User: The target is an Ig-like domain-containing protein from Epibacterium ulvae.

Target sequence: MKKLFLATVLVISSVAAAQSETYRCKFHDPGRYNTIPKEVLVKVAPNNAGAEVVDPILLSERQAPKAARFVDNNSKLLRVRWRVDGATFRGGAKSDMDFSMVYRKARNRASITLTIANFDNTDSGTGHCVLE

Starting antibody Fv, numbered sequentially along each chain: VH: QVQLTESGPGLVAPSQSLSITCTVSGFSLTDYSVHWVRQPPGKGLEWLVVIRTTGNTYYNSALKSRLSISKDNSKSQVFLKMNSLQTDDTAMYYCARKDLTLYWGQGTTLTVSS VL: DIELTQSPATLSVTPGDSVSLSCRASQSVSFFLHWYQQKSHESPRLLIKYAKALESGIPSRFSGSGSGTDFTLSINSVETEDFGMYFCQQQDELPLTFGGGTKLEIK

Backbone model:
Amino acid sequence: MKKLFLATVLVISSVAAAQSETYRCKFHDPGRYNTIPKEVLVKVAPNNAGAEVVDPILLSERQAPKAARFVDNNSKLLRVRWRVDGATFRGGAKSDMDFSMVYRKARNRASITLTIANFDNTDSGTGHCVLE
Amino acid sequence: QVQLTESGPGLVAPSQSLSITCTVSGFSLTDYSVHWVRQPPGKGLEWLVVIRTTGNTYYNSALKSRLSISKDNSKSQVFLKMNSLQTDDTAMYYCARKDLTLYWGQGTTLTVSS
Amino acid sequence: DIELTQSPATLSVTPGDSVSLSCRASQSVSFFLHWYQQKSHESPRLLIKYAKALESGIPSRFSGSGSGTDFTLSINSVETEDFGMYFCQQQDELPLTFGGGTKLEIK
């Protein structure tokens, strides 16, 4: 009985790596179309049960914090996708903005891409994150 | 539901040491960091220290020589110790869970007086 | 350390007035600026997070604006329960720092 209980504790210890994590990611270049945010905050819930995102565009559109549409967080990578719904562009046009970010933990390198619903083009940038 | 409850001695003589315990419920200390903040009567808020999920700490540099923080994850308790108390250490002491922002306890009063 | 300077120190108003409270940071804090209300003998209550995001359960008469170094908390049509102290707090870097506060009091 006590030995079986010890084995259960070891399994619980391996799950402890799935704690809540908050990443501050800074991107150095606003992109070709000036749409890449300078900084993005990503909170991954305990046990990888989802993520929330805060960025300047979400804040201006009164949509922050935003639940991520996708999160995959492991020892090597953090992948997060989120949408700004109906973002306002120059001239008053509204369109959805779909962001995808990949953070490569070993090299401290983040990549972000943007697809805008009414545009054929994408935008992109690179940066790094700090675990807060 | 998330709760943080501070408990401490209430009244302490100058030059003695403070020990305040923050007992948490509704979350695990392996999942969230805990901060300490104090507020002297009628004055502003002063940040003291954080203990992170890993046990890593960062102290307010003005108080670092007198502060220590530790925790017991299994007991859901965070411990703040401050040495060489003076009357200007009289304040309300809060612990707070850091998620996106701070979630505050109710605080406990420390009075340092002869 | 990042200093936060709040102005005015005191606002005396009649219920129904609209007010704006200022917070200035000594260096850019990006959007990492929060607003709290504190009533006597209570812990701080979060109102606005990340400069502009209304905390759940906070009345819509509260709003926040600004970025970088200059931030504003606005209260549209002050109610009697709104009197008390208001603090800004930056979360851009450690140590976390707080403004000196604005007291909102009845005229």

All structures here, and all verdicts on whether a swap helps binding, come from computation rather than measurement.

What happens with heavy-chain D31L/light-chain E93S?

Model: Heavy-chain Asp31, in CDR-H1, rests against target Pro46, while light-chain Glu93, in CDR-L3, has no lasting contact. The candidate ranks better and becomes the running best. Leu31 touches target Gln19 as well as Pro46, Ser93 makes no steady contact, and heavy-chain Leu100 leaves target Leu41. Leucine plausibly suits the nonpolar proline ring, but either swap could be responsible.

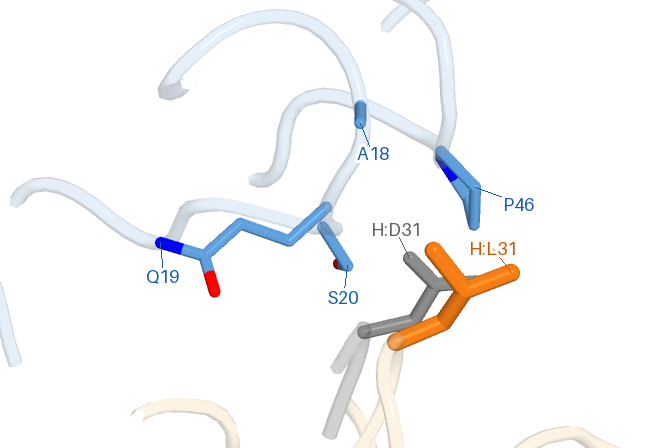
Heavy-chain D31L near target Gln19 and Pro46, with the old side chain gray, the new one orange and target residues blue. The close-ups each come from a single predicted structure, whose polar contacts are dashed; the text goes by what most predictions agree on, which may be fewer bonds.

User: And light-chain F32N?

Model: This CDR-L1 phenylalanine lies against target Arg24, Glu39 and Leu41. The swap ranks better and is carried forward. Asn32 hydrogen-bonds to Glu39, and light-chain Gln91 gains hydrogen bonds to target Glu132 and, through backbone, Arg24. A small amide probably fits these charged surroundings better than a ring, although light-chain Asp92 now sits near the like-charged Glu39.

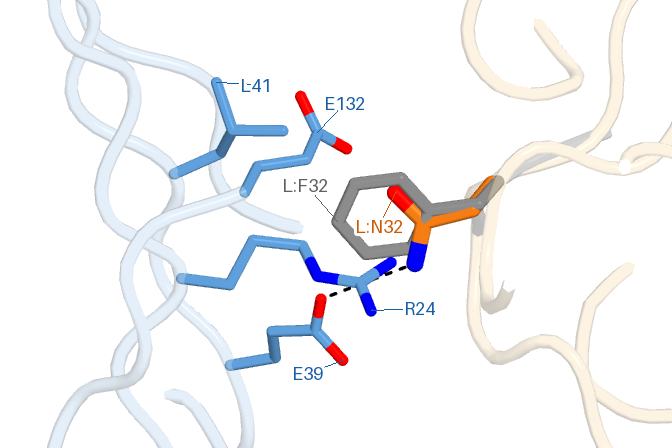
Light-chain F32N among target Arg24, Glu39, Leu41 and Glu132.

User: How about light-chain F31D/D92Q?

Model: Phe31, in CDR-L1, covers target Glu39, Leu41, Val54, Asp55, Pro56 and Leu59. Asp92, in CDR-L3, has a backbone hydrogen bond with target Arg24. This candidate ranks far worse, with no reliable predicted placement. Putting a charge on a largely hydrophobic patch flanked by acids is the likelier problem, though the swaps are not separated.

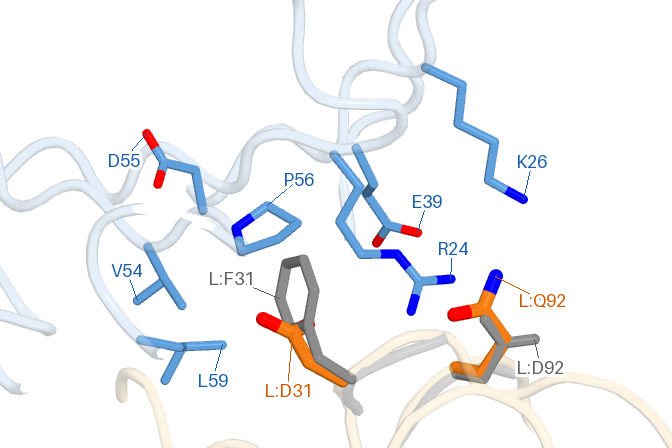
Light-chain F31D/D92Q laid onto the earlier pose, near target Arg24, Glu39, Val54 and Leu59.

User: What about heavy-chain L100I/light-chain Y50F?

Model: Heavy-chain Leu100, in CDR-H3, meets target Lys43 and Pro65, and light-chain Tyr50, in CDR-L2, meets target Leu41, Val54 and Leu59. The ranking hardly moves, so the running best stays. Both replacements keep those partners, suggesting that the tyrosine hydroxyl is dispensable. Elsewhere, heavy-chain Thr53 loses its hydrogen bond to target Gln19, and heavy-chain Asp99 nestles less closely against Lys43.

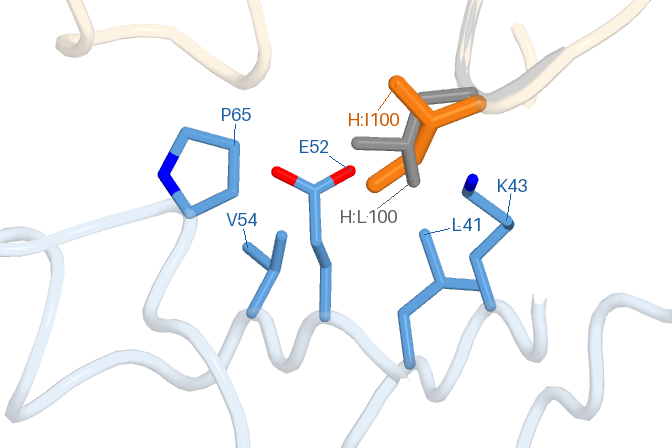
Heavy-chain L100I beside target Lys43 and Pro65.

User: And heavy-chain L100F alone?

Model: Starting again from leucine against target Lys43 and Pro65, this ranks far worse. Phe100 additionally reaches target Glu52 and Val54, but heavy-chain Tyr32 loses target Ser20 and Pro46, and light-chain Lys49 loses Pro65. The bulkier ring seems to disturb its neighbors' fit.

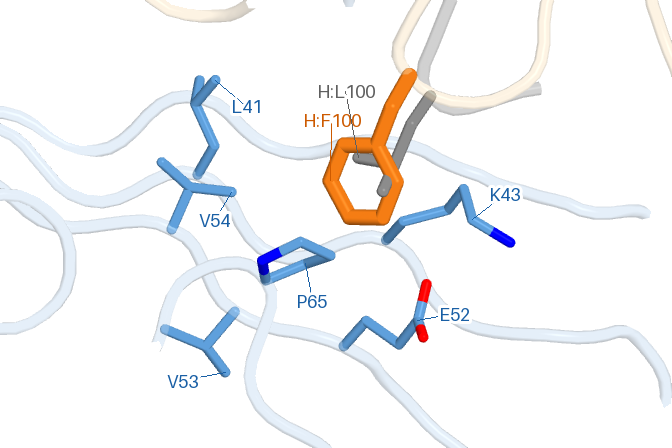
Heavy-chain L100F among target Lys43, Glu52, Val54 and Pro65.

User: What does light-chain N32E do?

Model: Asn32 hydrogen-bonds to target Glu39. With glutamate there, the design ranks worse. Glu32 forms a salt bridge with target Arg24 but sits close to the acidic Glu39 and Glu132. Light-chain Asp92 gains a salt bridge to target Lys26, while light-chain Gln91, Lys49 and Lys52 lose their contacts with target Glu132, Pro65 and Leu59, respectively. Repulsion probably outweighs the new attractions.

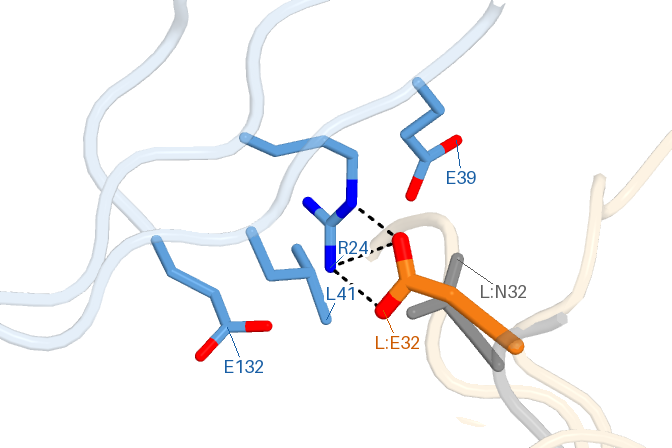
Light-chain N32E near target Arg24, Glu39 and Glu132.

User: How does heavy-chain L31R fare?

Model: In the running best, Leu31 touches target Ala17 and Pro46 and makes a backbone-to-backbone hydrogen bond with Ser20. Arginine ranks far worse. It keeps Pro46 and the Ser20 bond, touches Gln19 and hydrogen-bonds to the Ala18 backbone, yet light-chain Gln91 loses its bonds to target Arg24 and Glu132. The local contacts don't explain the drop; a shift across the interface might.

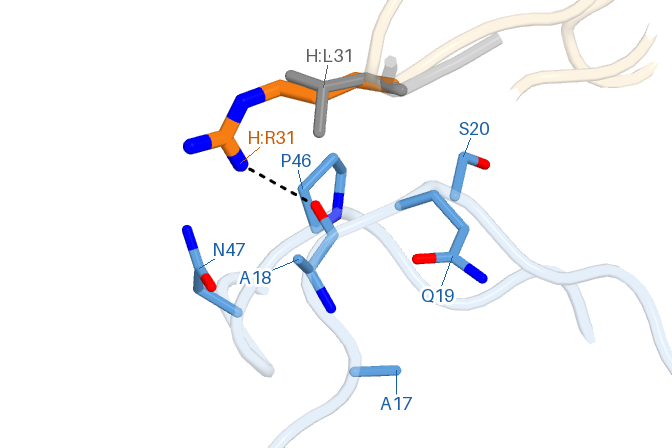
Heavy-chain L31R beside target Ala18, Gln19, Ser20 and Pro46.

User: And heavy-chain Y32Q/light-chain S30L?

Model: Heavy-chain Tyr32, in CDR-H1, leans on target Ser20 and Pro46, and light-chain Ser30, in CDR-L1, hydrogen-bonds to target Glu39. The pair ranks far worse. Gln32 finds no steady partner, and Leu30 touches target Lys38 instead. Heavy-chain Leu31 also slips from Ser20 and Pro46 toward Gln19. Losing the ring, the hydroxyl or both could explain the result.

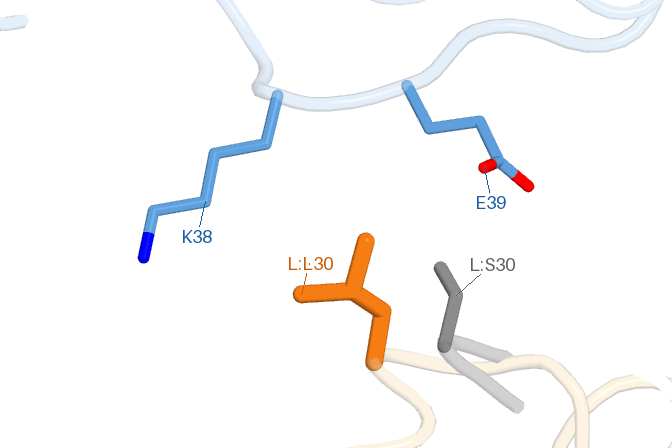
Light-chain S30L near target Lys38 and Glu39.

User: What comes of heavy-chain T53A/light-chain D92N?

Model: Heavy-chain Thr53, in CDR-H2, touches and hydrogen-bonds to target Gln19. Light-chain Asp92 has its backbone bond with target Arg24 but lies near Glu39. The candidate ranks better and takes over as the running best. Ala53 still touches Gln19 without the hydrogen bond, while Asn92 keeps the Arg24 bond and removes the like-charge pairing. That relief is a plausible cause, though neither swap is tested alone.

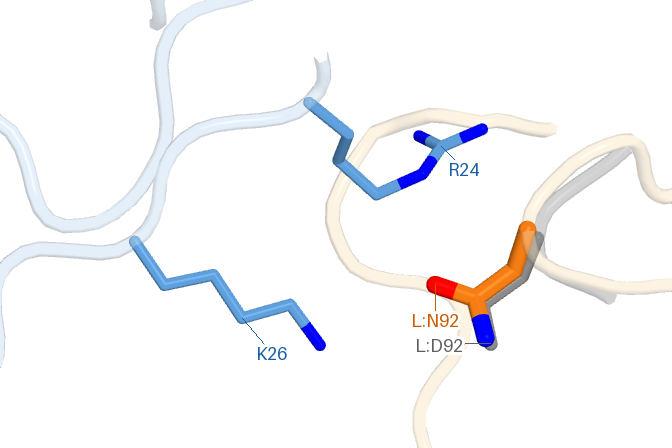
Light-chain D92N near target Arg24 and Lys26.

User: How about light-chain F31V/Q91M?

Model: Phe31 spans the target patch around Leu41, Val54, Pro56 and Leu59, and Gln91, in CDR-L3, bonds with target Arg24 and Glu132. The result ranks far worse, and the predicted arrangement is too uncertain to read contacts from. Valine covers less surface and methionine cannot replace the amide's hydrogen bonding, so either could be at fault.

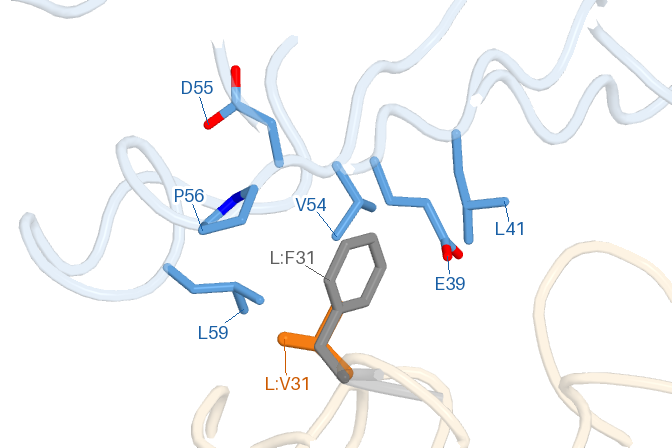
Light-chain F31V laid onto the earlier pose, facing target Leu41, Val54, Pro56 and Leu59.

User: And light-chain S30T/Y50T?

Model: Ser30 hydrogen-bonds to target Glu39, and Tyr50 lies over target Leu41, Val54 and Leu59. This ranks far worse, with no dependable binding geometry predicted. Since phenylalanine was tolerated at position 50, losing the ring is a reasonable suspect, but Thr30 may contribute.

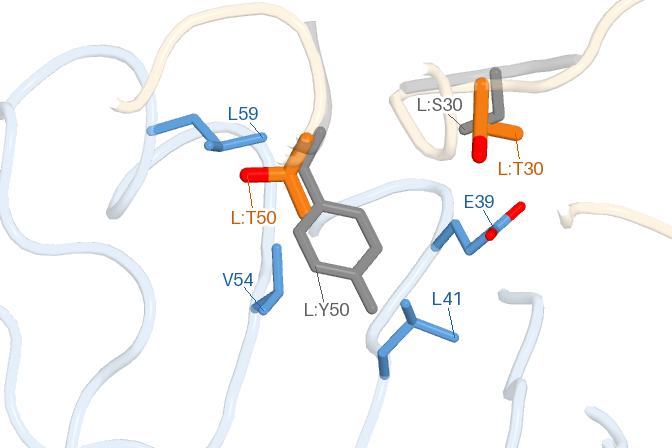
Light-chain S30T/Y50T laid onto the earlier pose, near target Glu39, Leu41, Val54 and Leu59.

User: What about heavy-chain D99N?

Model: Asp99, in CDR-H3, sits against target Lys43 and forms a salt bridge with it. The candidate ranks about the same and is not kept. Asn99 stays against Lys43 and hydrogen-bonds to it, so a neutral polar partner appears sufficient.

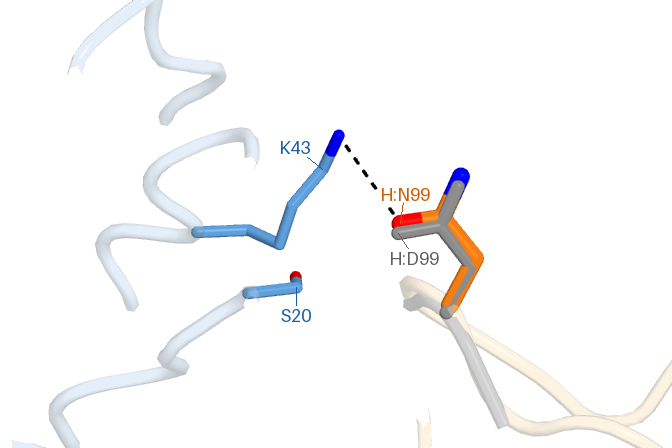
Heavy-chain D99N near target Ser20 and Lys43.

User: And heavy-chain Y32R?

Model: Tyr32 contacts target Ser20 and Pro46. On its own, this swap ranks far worse, and the antibody cannot be placed with confidence. Together with the glutamine candidate, this suggests that a flexible polar chain is a poor substitute for the ring.

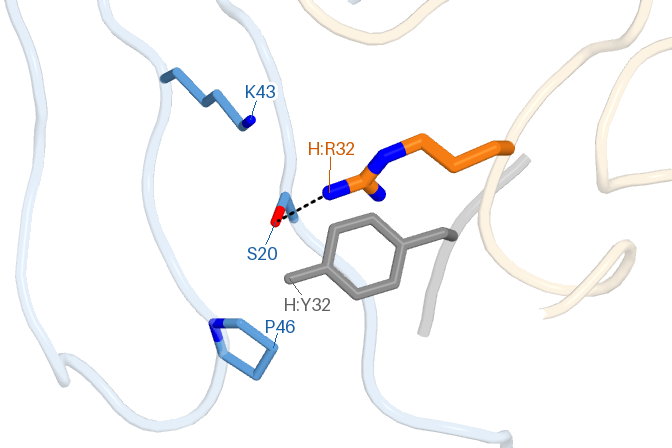
Heavy-chain Y32R near target Ser20, Lys43 and Pro46.

User: What happens with light-chain A53F/N92Q?

Model: Ala53, in CDR-L2, only grazes target Leu59 and Ala64, and Asn92 has the backbone bond with target Arg24. The candidate ranks far worse and yields no trustworthy model of the complex. Phenylalanine may crowd the target, or glutamine may be too long. Both candidates with Gln92 fare badly, but each carries another swap.

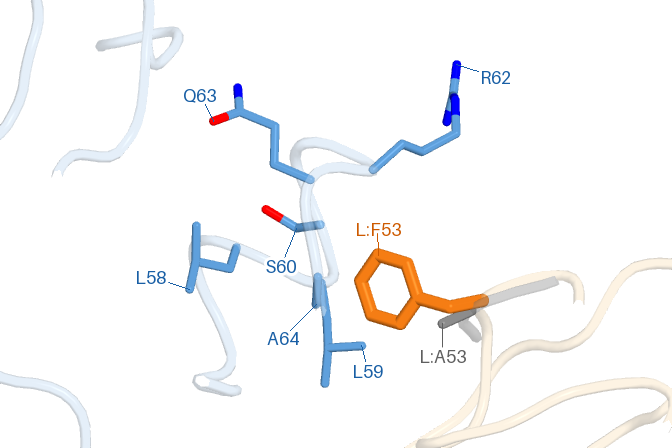
Light-chain A53F laid onto the earlier pose, near target Leu59 and Ala64.

User: Which design is best overall?

Model: The one combining heavy-chain D31L/T53A with light-chain F32N/D92N/E93S. It ranks far better than the start, and its interface is predicted with confidence.

Final sequence: VH: QVQLTESGPGLVAPSQSLSITCTVSGFSLTLYSVHWVRQPPGKGLEWLVVIRATGNTYYNSALKSRLSISKDNSKSQVFLKMNSLQTDDTAMYYCARKDLTLYWGQGTTLTVSS VL: DIELTQSPATLSVTPGDSVSLSCRASQSVSFNLHWYQQKSHESPRLLIKYAKALESGIPSRFSGSGSGTDFTLSINSVETEDFGMYFCQQQNSLPLTFGGGTKLEIK

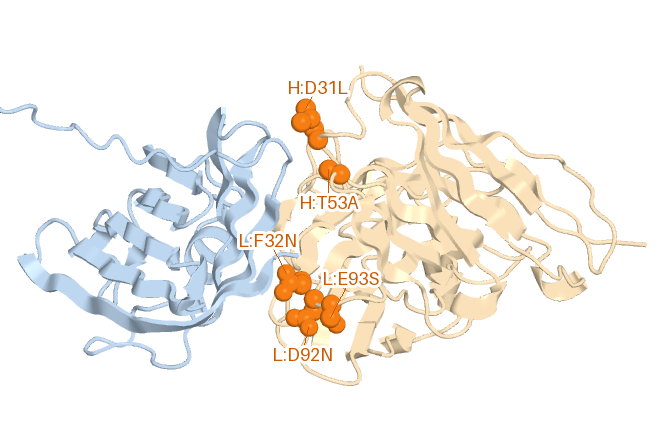
The whole final complex, with the target pale blue, the binder pale orange and side chains that differ from the start as orange spheres.

User: What does this target want from a binder?

Model: The predictions favor aromatic rings at light-chain 31 and 50 over the target's hydrophobic patch of Leu41, Val54 and Leu59, though the evidence comes from paired swaps. Around target Arg24, Glu39 and Glu132, they favor neutral hydrogen-bonding residues: light-chain Ser30, Asn32, Gln91 and Asn92, with Asn32 the best supported. Heavy-chain Lys98 keeps a salt bridge to Glu132 but is never varied.

Near target Ser20 and Pro46, they favor heavy-chain Leu31 and Tyr32. Target Lys43 accepts aspartate or asparagine at heavy-chain 99, with leucine or isoleucine at 100.

They disfavor acidic side chains near target Glu39, arginine at heavy-chain 31 or 32, phenylalanine at heavy-chain 100, and probably any shrinking of the interface rings at light-chain 31 and 50. Extra contacts or salt bridges can still rank worse when neighboring residues lose theirs.